Recognition of an Actinophytocola anti-sigma factor antagonist by a minibinder

The target was the anti-sigma factor antagonist from Actinophytocola.

Target sequence: MVVHIEREIHDFVVLTRVHGELDHDSLDQLRRAFATALALATPPFPLVVDLDGVTFLTSAGLNELYLTDQRARARGVDLRIVATRREVLRPMEITRLTDLLDVRETLQDALSTAVTAKQP

Starting minibinder sequence: MSDKKLAKKGLKIIDKYPKDLKKVKKLLKEKVKPGSEVYDLLLIIANKVEKGDLNKKQSEEVVDNFFN

All structures and binding effects described here were predicted by computation, and none was measured.

1. The first candidate combined K to A at position 9 with L to V at position 41, and predicted binding was improved. Binder position 9, in helix 1, made no lasting target contact in either form. In helix 3, binder L41 had rested against target I9 and L40, which the smaller valine only grazed. Binder D40 was no longer near the like charge of target D11, while binder N68 lost its backbone hydrogen bond to target R7. Reduced repulsion may have helped, but neither mutation could be credited separately. This candidate became the template, the best design so far and the basis for subsequent mutations.

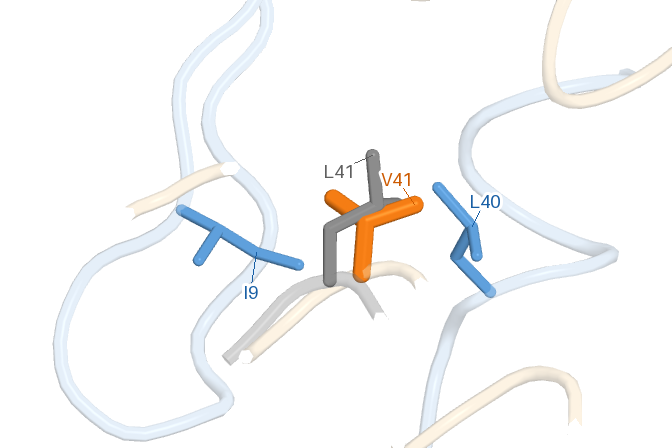
L to V at position 41, with the old side chain in gray, the new one in orange and target I9 and L40 in blue. Here and below, any dashes link polar atoms that lie close in one sampled model; the discussion ignores those that don't recur across predictions.

2. Pairing E to Q at position 37 with I to F at position 44 made predicted binding much weaker. Binder Q37 preserved the hydrogen bond to the backbone of target I9. Binder F44 retained the isoleucine's contacts with target I9, F12 and L40 and added V14. The contacts did not explain the loss, although an aromatic ring may have fitted this hydrophobic patch poorly.

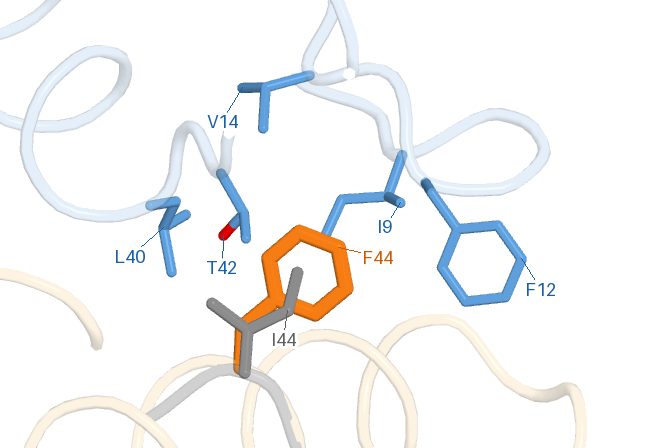
I to F at position 44, with target I9, F12, V14 and L40.

3. Alone, I to K at position 44 was predicted to be severely damaging. The lysine lay across the same patch and formed hydrogen bonds to target T42 and the backbones of F12 and L40, while binder E37 lost its bond to target I9. The new bonds probably could not repay the cost of burying a charge among nonpolar side chains.

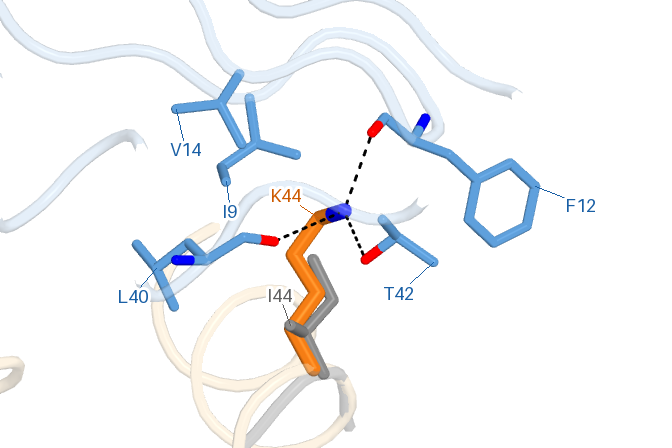
I to K at position 44, among target I9, F12, V14, L40 and T42.

4. With D to K at position 40, in helix 3, predicted binding was stronger. The aspartate had only brushed target I9, whereas the lysine packed against it, as did neighboring binder V41. Lysine carries its charge at the end of a hydrocarbon chain, which plausibly offered the target isoleucine a better surface. The mutation was carried into the template.

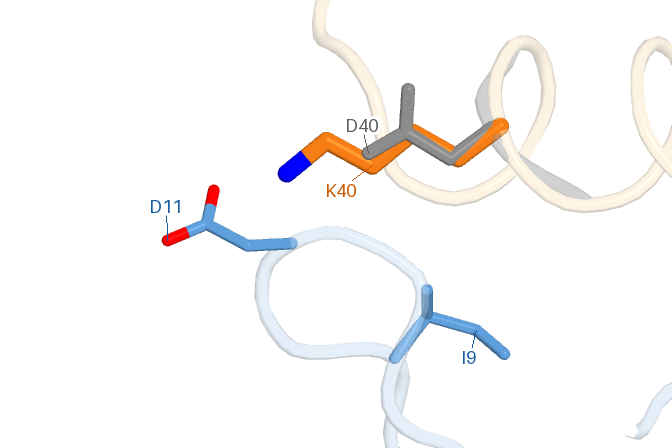
D to K at position 40, beside target I9 and D11.

5. The candidate bearing L to Y at position 54 scored far below the template. This loop leucine had made marginal contact with target A39. Tyrosine formed a hydrogen bond to that residue's backbone, but binder K48 lost its packing against A39. The larger side chain may have disturbed an arrangement worth more than the added bond.

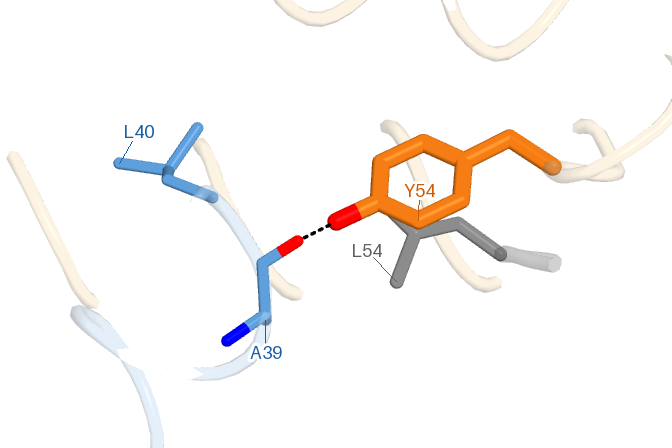
L to Y at position 54, near target A39 and L40.

6. In helix 4, N to R at position 65 was combined with F to Y at position 66, and predicted binding was reduced. Binder R65 still touched target T36 but lacked the asparagine's hydrogen bonds to T36 and R7. Binder Y66 kept most of the ring's packing. Elsewhere, binder K40 gained a bond to the backbone of target I9, binder V41 stopped packing there, and binder N68 lost its bond to target R7. Looser anchoring of R7 was a possible cause, though the pair alone could not show which mutation was responsible.

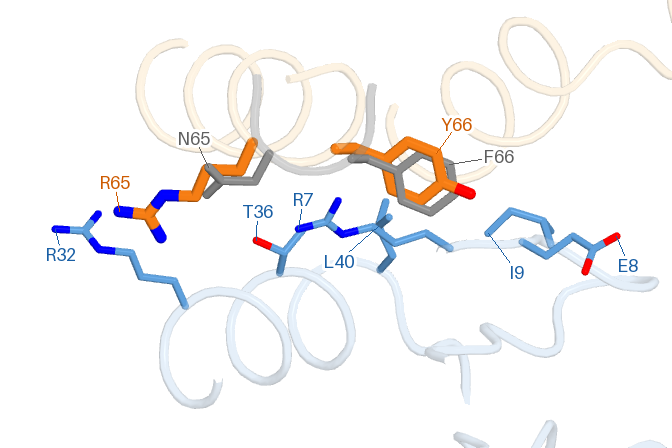
N to R at position 65 and F to Y at position 66, with target R7, E8, I9, T36 and L40.

7. Together, E to R at position 37 and F to V at position 66 greatly reduced predicted binding. In the template, binder E37 bonded to the backbone of target I9, and binder F66 lay against target R7, E8, I9, T36 and L40. The candidate could not be placed reliably on the target, so loss of the ring's broad packing remained only a plausible explanation.

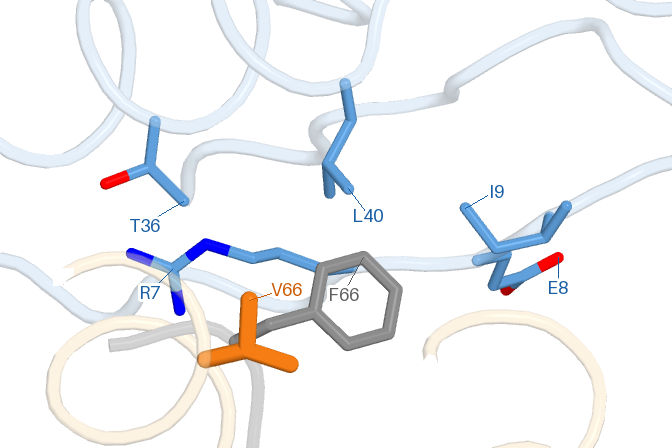
F to V at position 66, with target R7, E8, I9, T36 and L40.

8. By itself, F to Y at position 66 was predicted to be advantageous. The ring stayed against target R7, I9, T36 and L40, and the tyrosine added a hydrogen bond to the backbone of target E8. Binder E37 gained packing against E8 and binder K40 bonded to the backbone of target I9, although binder V41 lost its packing on I9. Tyrosine apparently suited a site where hydrophobic side chains adjoined accessible backbone. The result also implicated R65 in the decline of candidate 6. This design became the template.

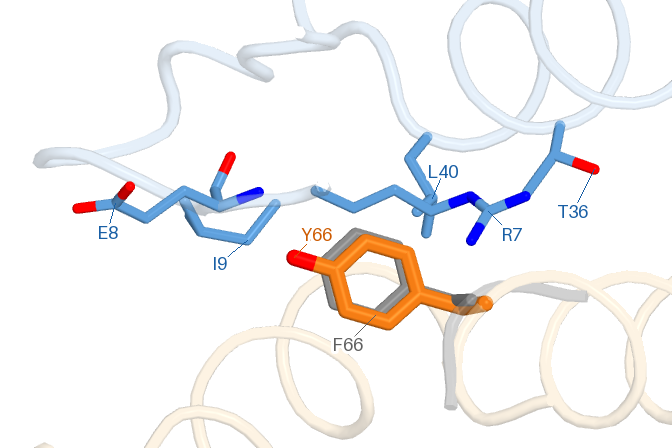
F to Y at position 66, with target R7, E8, I9, T36 and L40.

9. Truncation of Y to A at position 66 left predicted binding far weaker. The ring's packing and its bond to target E8 disappeared, as did the bonds from binder E37 to target I9 and from binder N65 to target R7. R7 instead gained a backbone hydrogen bond from binder A66 and a salt bridge with binder E37. These polar contacts seemed a poor substitute for the aromatic surface.

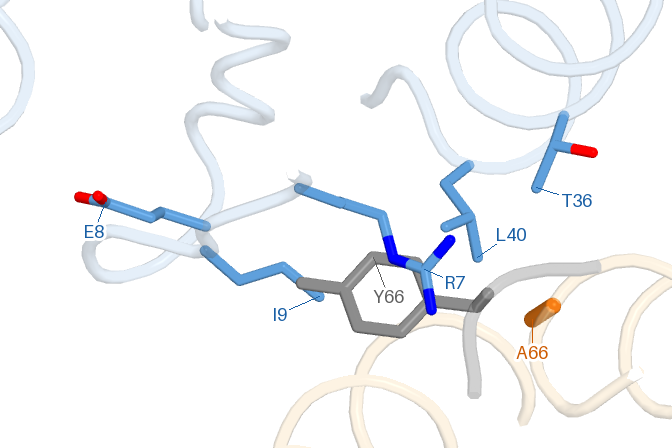
Y to A at position 66, with target R7, E8, I9, T36 and L40.

10. A candidate with I to S at position 44 and Y to L at position 66 scored far below the template. No dependable bound structure emerged, leaving its contacts unknown. Both original side chains had covered target I9 and L40, so shrinking them together probably removed too much of the hydrophobic center of the interface.

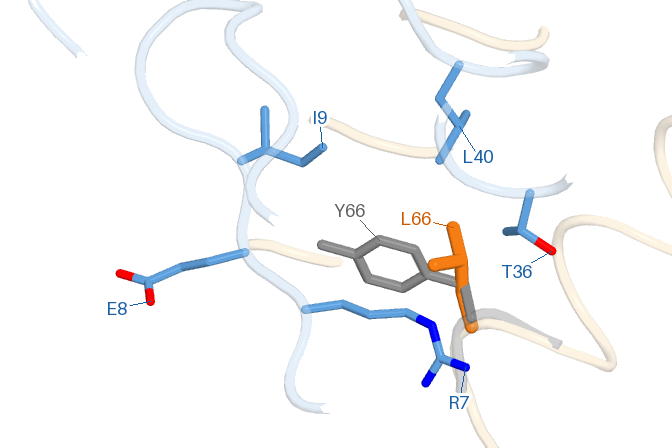
Y to L at position 66, laid onto the template's pose, with target R7, E8, I9, T36 and L40.

11. The mutation of K to R at position 40 was predicted to be damaging. Arginine preserved the charge and the hydrogen bond to the backbone of target I9, but no longer packed against that residue. Target E8 also lost its packing with binder E37 and its bond with binder Y66. Side-chain shape therefore appeared to matter here, beyond positive charge alone.

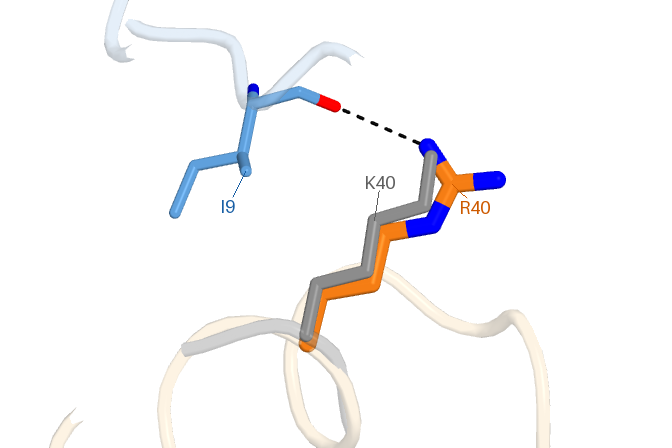
K to R at position 40, beside target I9.

12. When K to A at position 40 accompanied K to E at position 48, predicted binding was sharply reduced. Binder K40 had engaged target I9, while binder K48 had lain against target A39 and L40 and bonded to the backbone of A41. The new complex was too uncertain to interpret. Neither replacement offered lysine's reach or its hydrogen-bond donor, but their separate costs were unresolved.

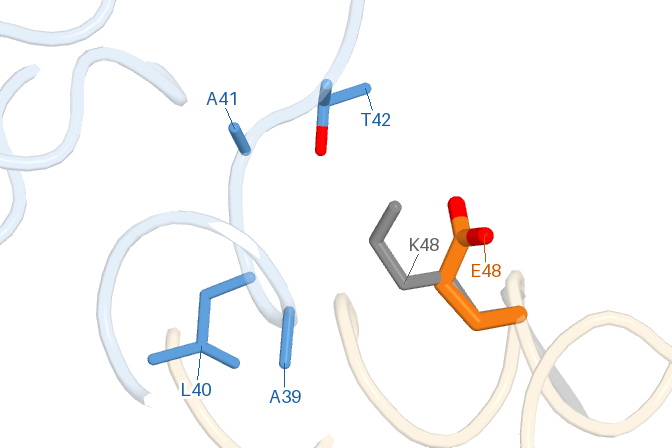
K to E at position 48, laid onto the template's pose, with target A39, L40, A41 and T42.

13. Changing V to I at position 62 was predicted to be tolerated, with binding essentially unchanged. This helix 4 residue kept its contact with target L40 and extended to A39. There seemed to be room for the extra carbon but little benefit from it, and the template retained valine.

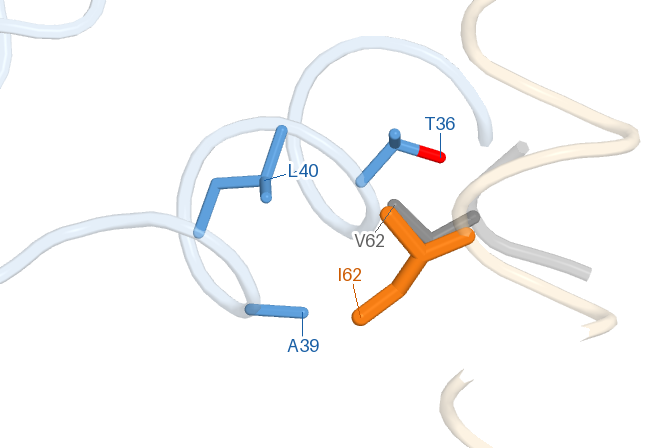
V to I at position 62, near target T36, A39 and L40.

14. At the binder's C terminus, N to W at position 68 made predicted binding much weaker. The asparagine had formed a hydrogen bond to target R7, whereas tryptophan found no stable partner on the target. Exchanging a polar contact for an unengaged, bulky ring probably contributed to the loss.

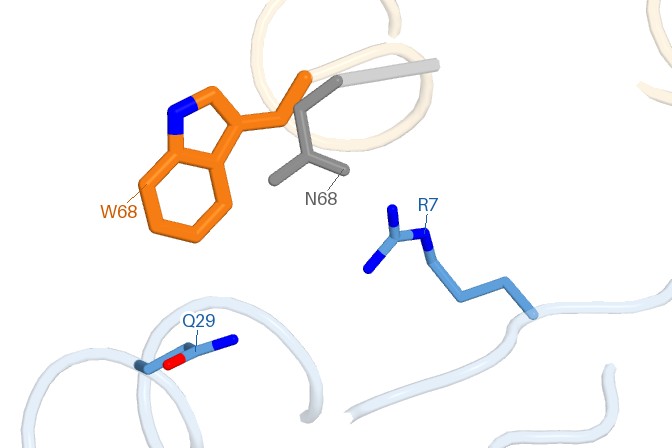
N to W at position 68, near target R7 and Q29.

15. The combination of L to V at position 43 and Y to D at position 66 was predicted to be highly damaging. Binder position 43 lost its glancing contact with target F12. Binder D66 and E37 formed salt bridges with target R7, but of the ring's packing partners only target T36 remained, and binder N65 lost its hold on R7 and T36. As in candidate 9, charge pairing apparently could not replace the ring, although V43 may have shared the cost.

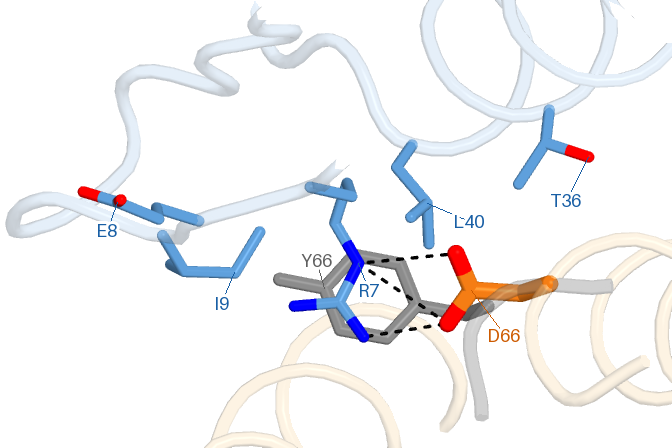
Y to D at position 66, with target R7, E8, I9, T36 and L40.

16. The candidate carrying E to D at position 37 and K to S at position 40 scored below the template. Binder D37 only skimmed target R7, E8 and I9, while binder S40 still packed against I9. Both positions lost their hydrogen bonds to the I9 backbone, suggesting that the shorter side chains lacked the necessary reach.

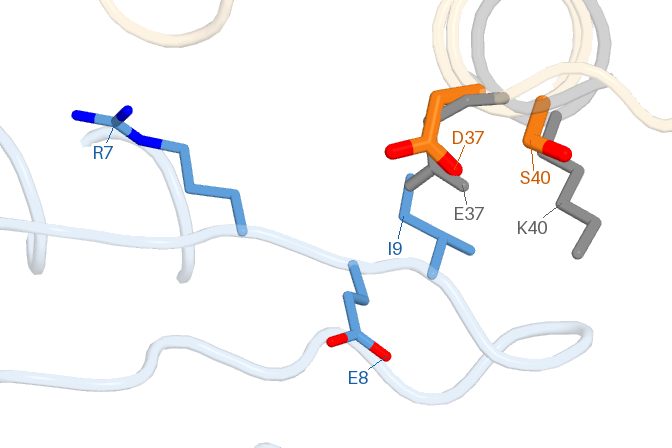
E to D at position 37 and K to S at position 40, with target R7, E8 and I9.

The best design overall was candidate 8, which carried K to A at position 9, D to K at position 40, L to V at position 41 and F to Y at position 66. Its predicted binding was far stronger than that of the starting design, and its interface was modelled with confidence.

Final sequence: MSDKKLAKAGLKIIDKYPKDLKKVKKLLKEKVKPGSEVYKVLLIIANKVEKGDLNKKQSEEVVDNYFN

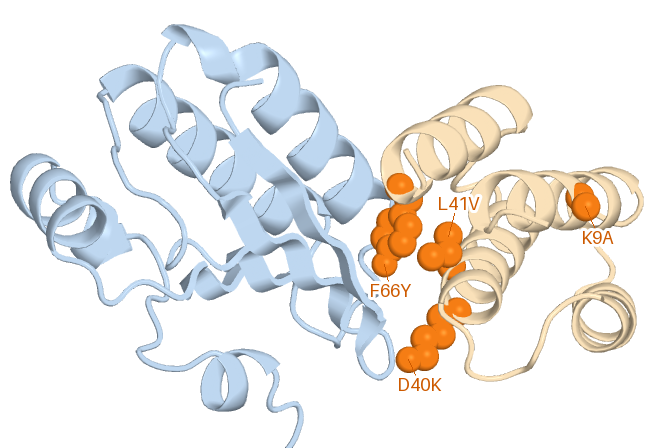
The final complex, with the target in pale blue, the binder in pale orange and the side chains that differ from the start as orange spheres.

The predictions favored a binder that covered target I9, F12 and L40 with hydrophobic side chains and formed hydrogen bonds to the adjacent backbone. At the center, they favored an aliphatic isoleucine at binder position 44 and an aromatic ring at 66, preferably tyrosine. Around these, the long side chains of binder E37, K40 and K48 combined packing with bonds to the target backbone, while binder N65 and N68 held target R7. Binder position 62 accepted either valine or isoleucine. The predictions disfavored lysine at 44, loss of the ring at 66, arginine at 40 or 65, joint shortening of 37 and 40, and bulky aromatics at 54 or 68. Added hydrogen bonds or salt bridges did not rescue candidates that gave up the central hydrophobic residues.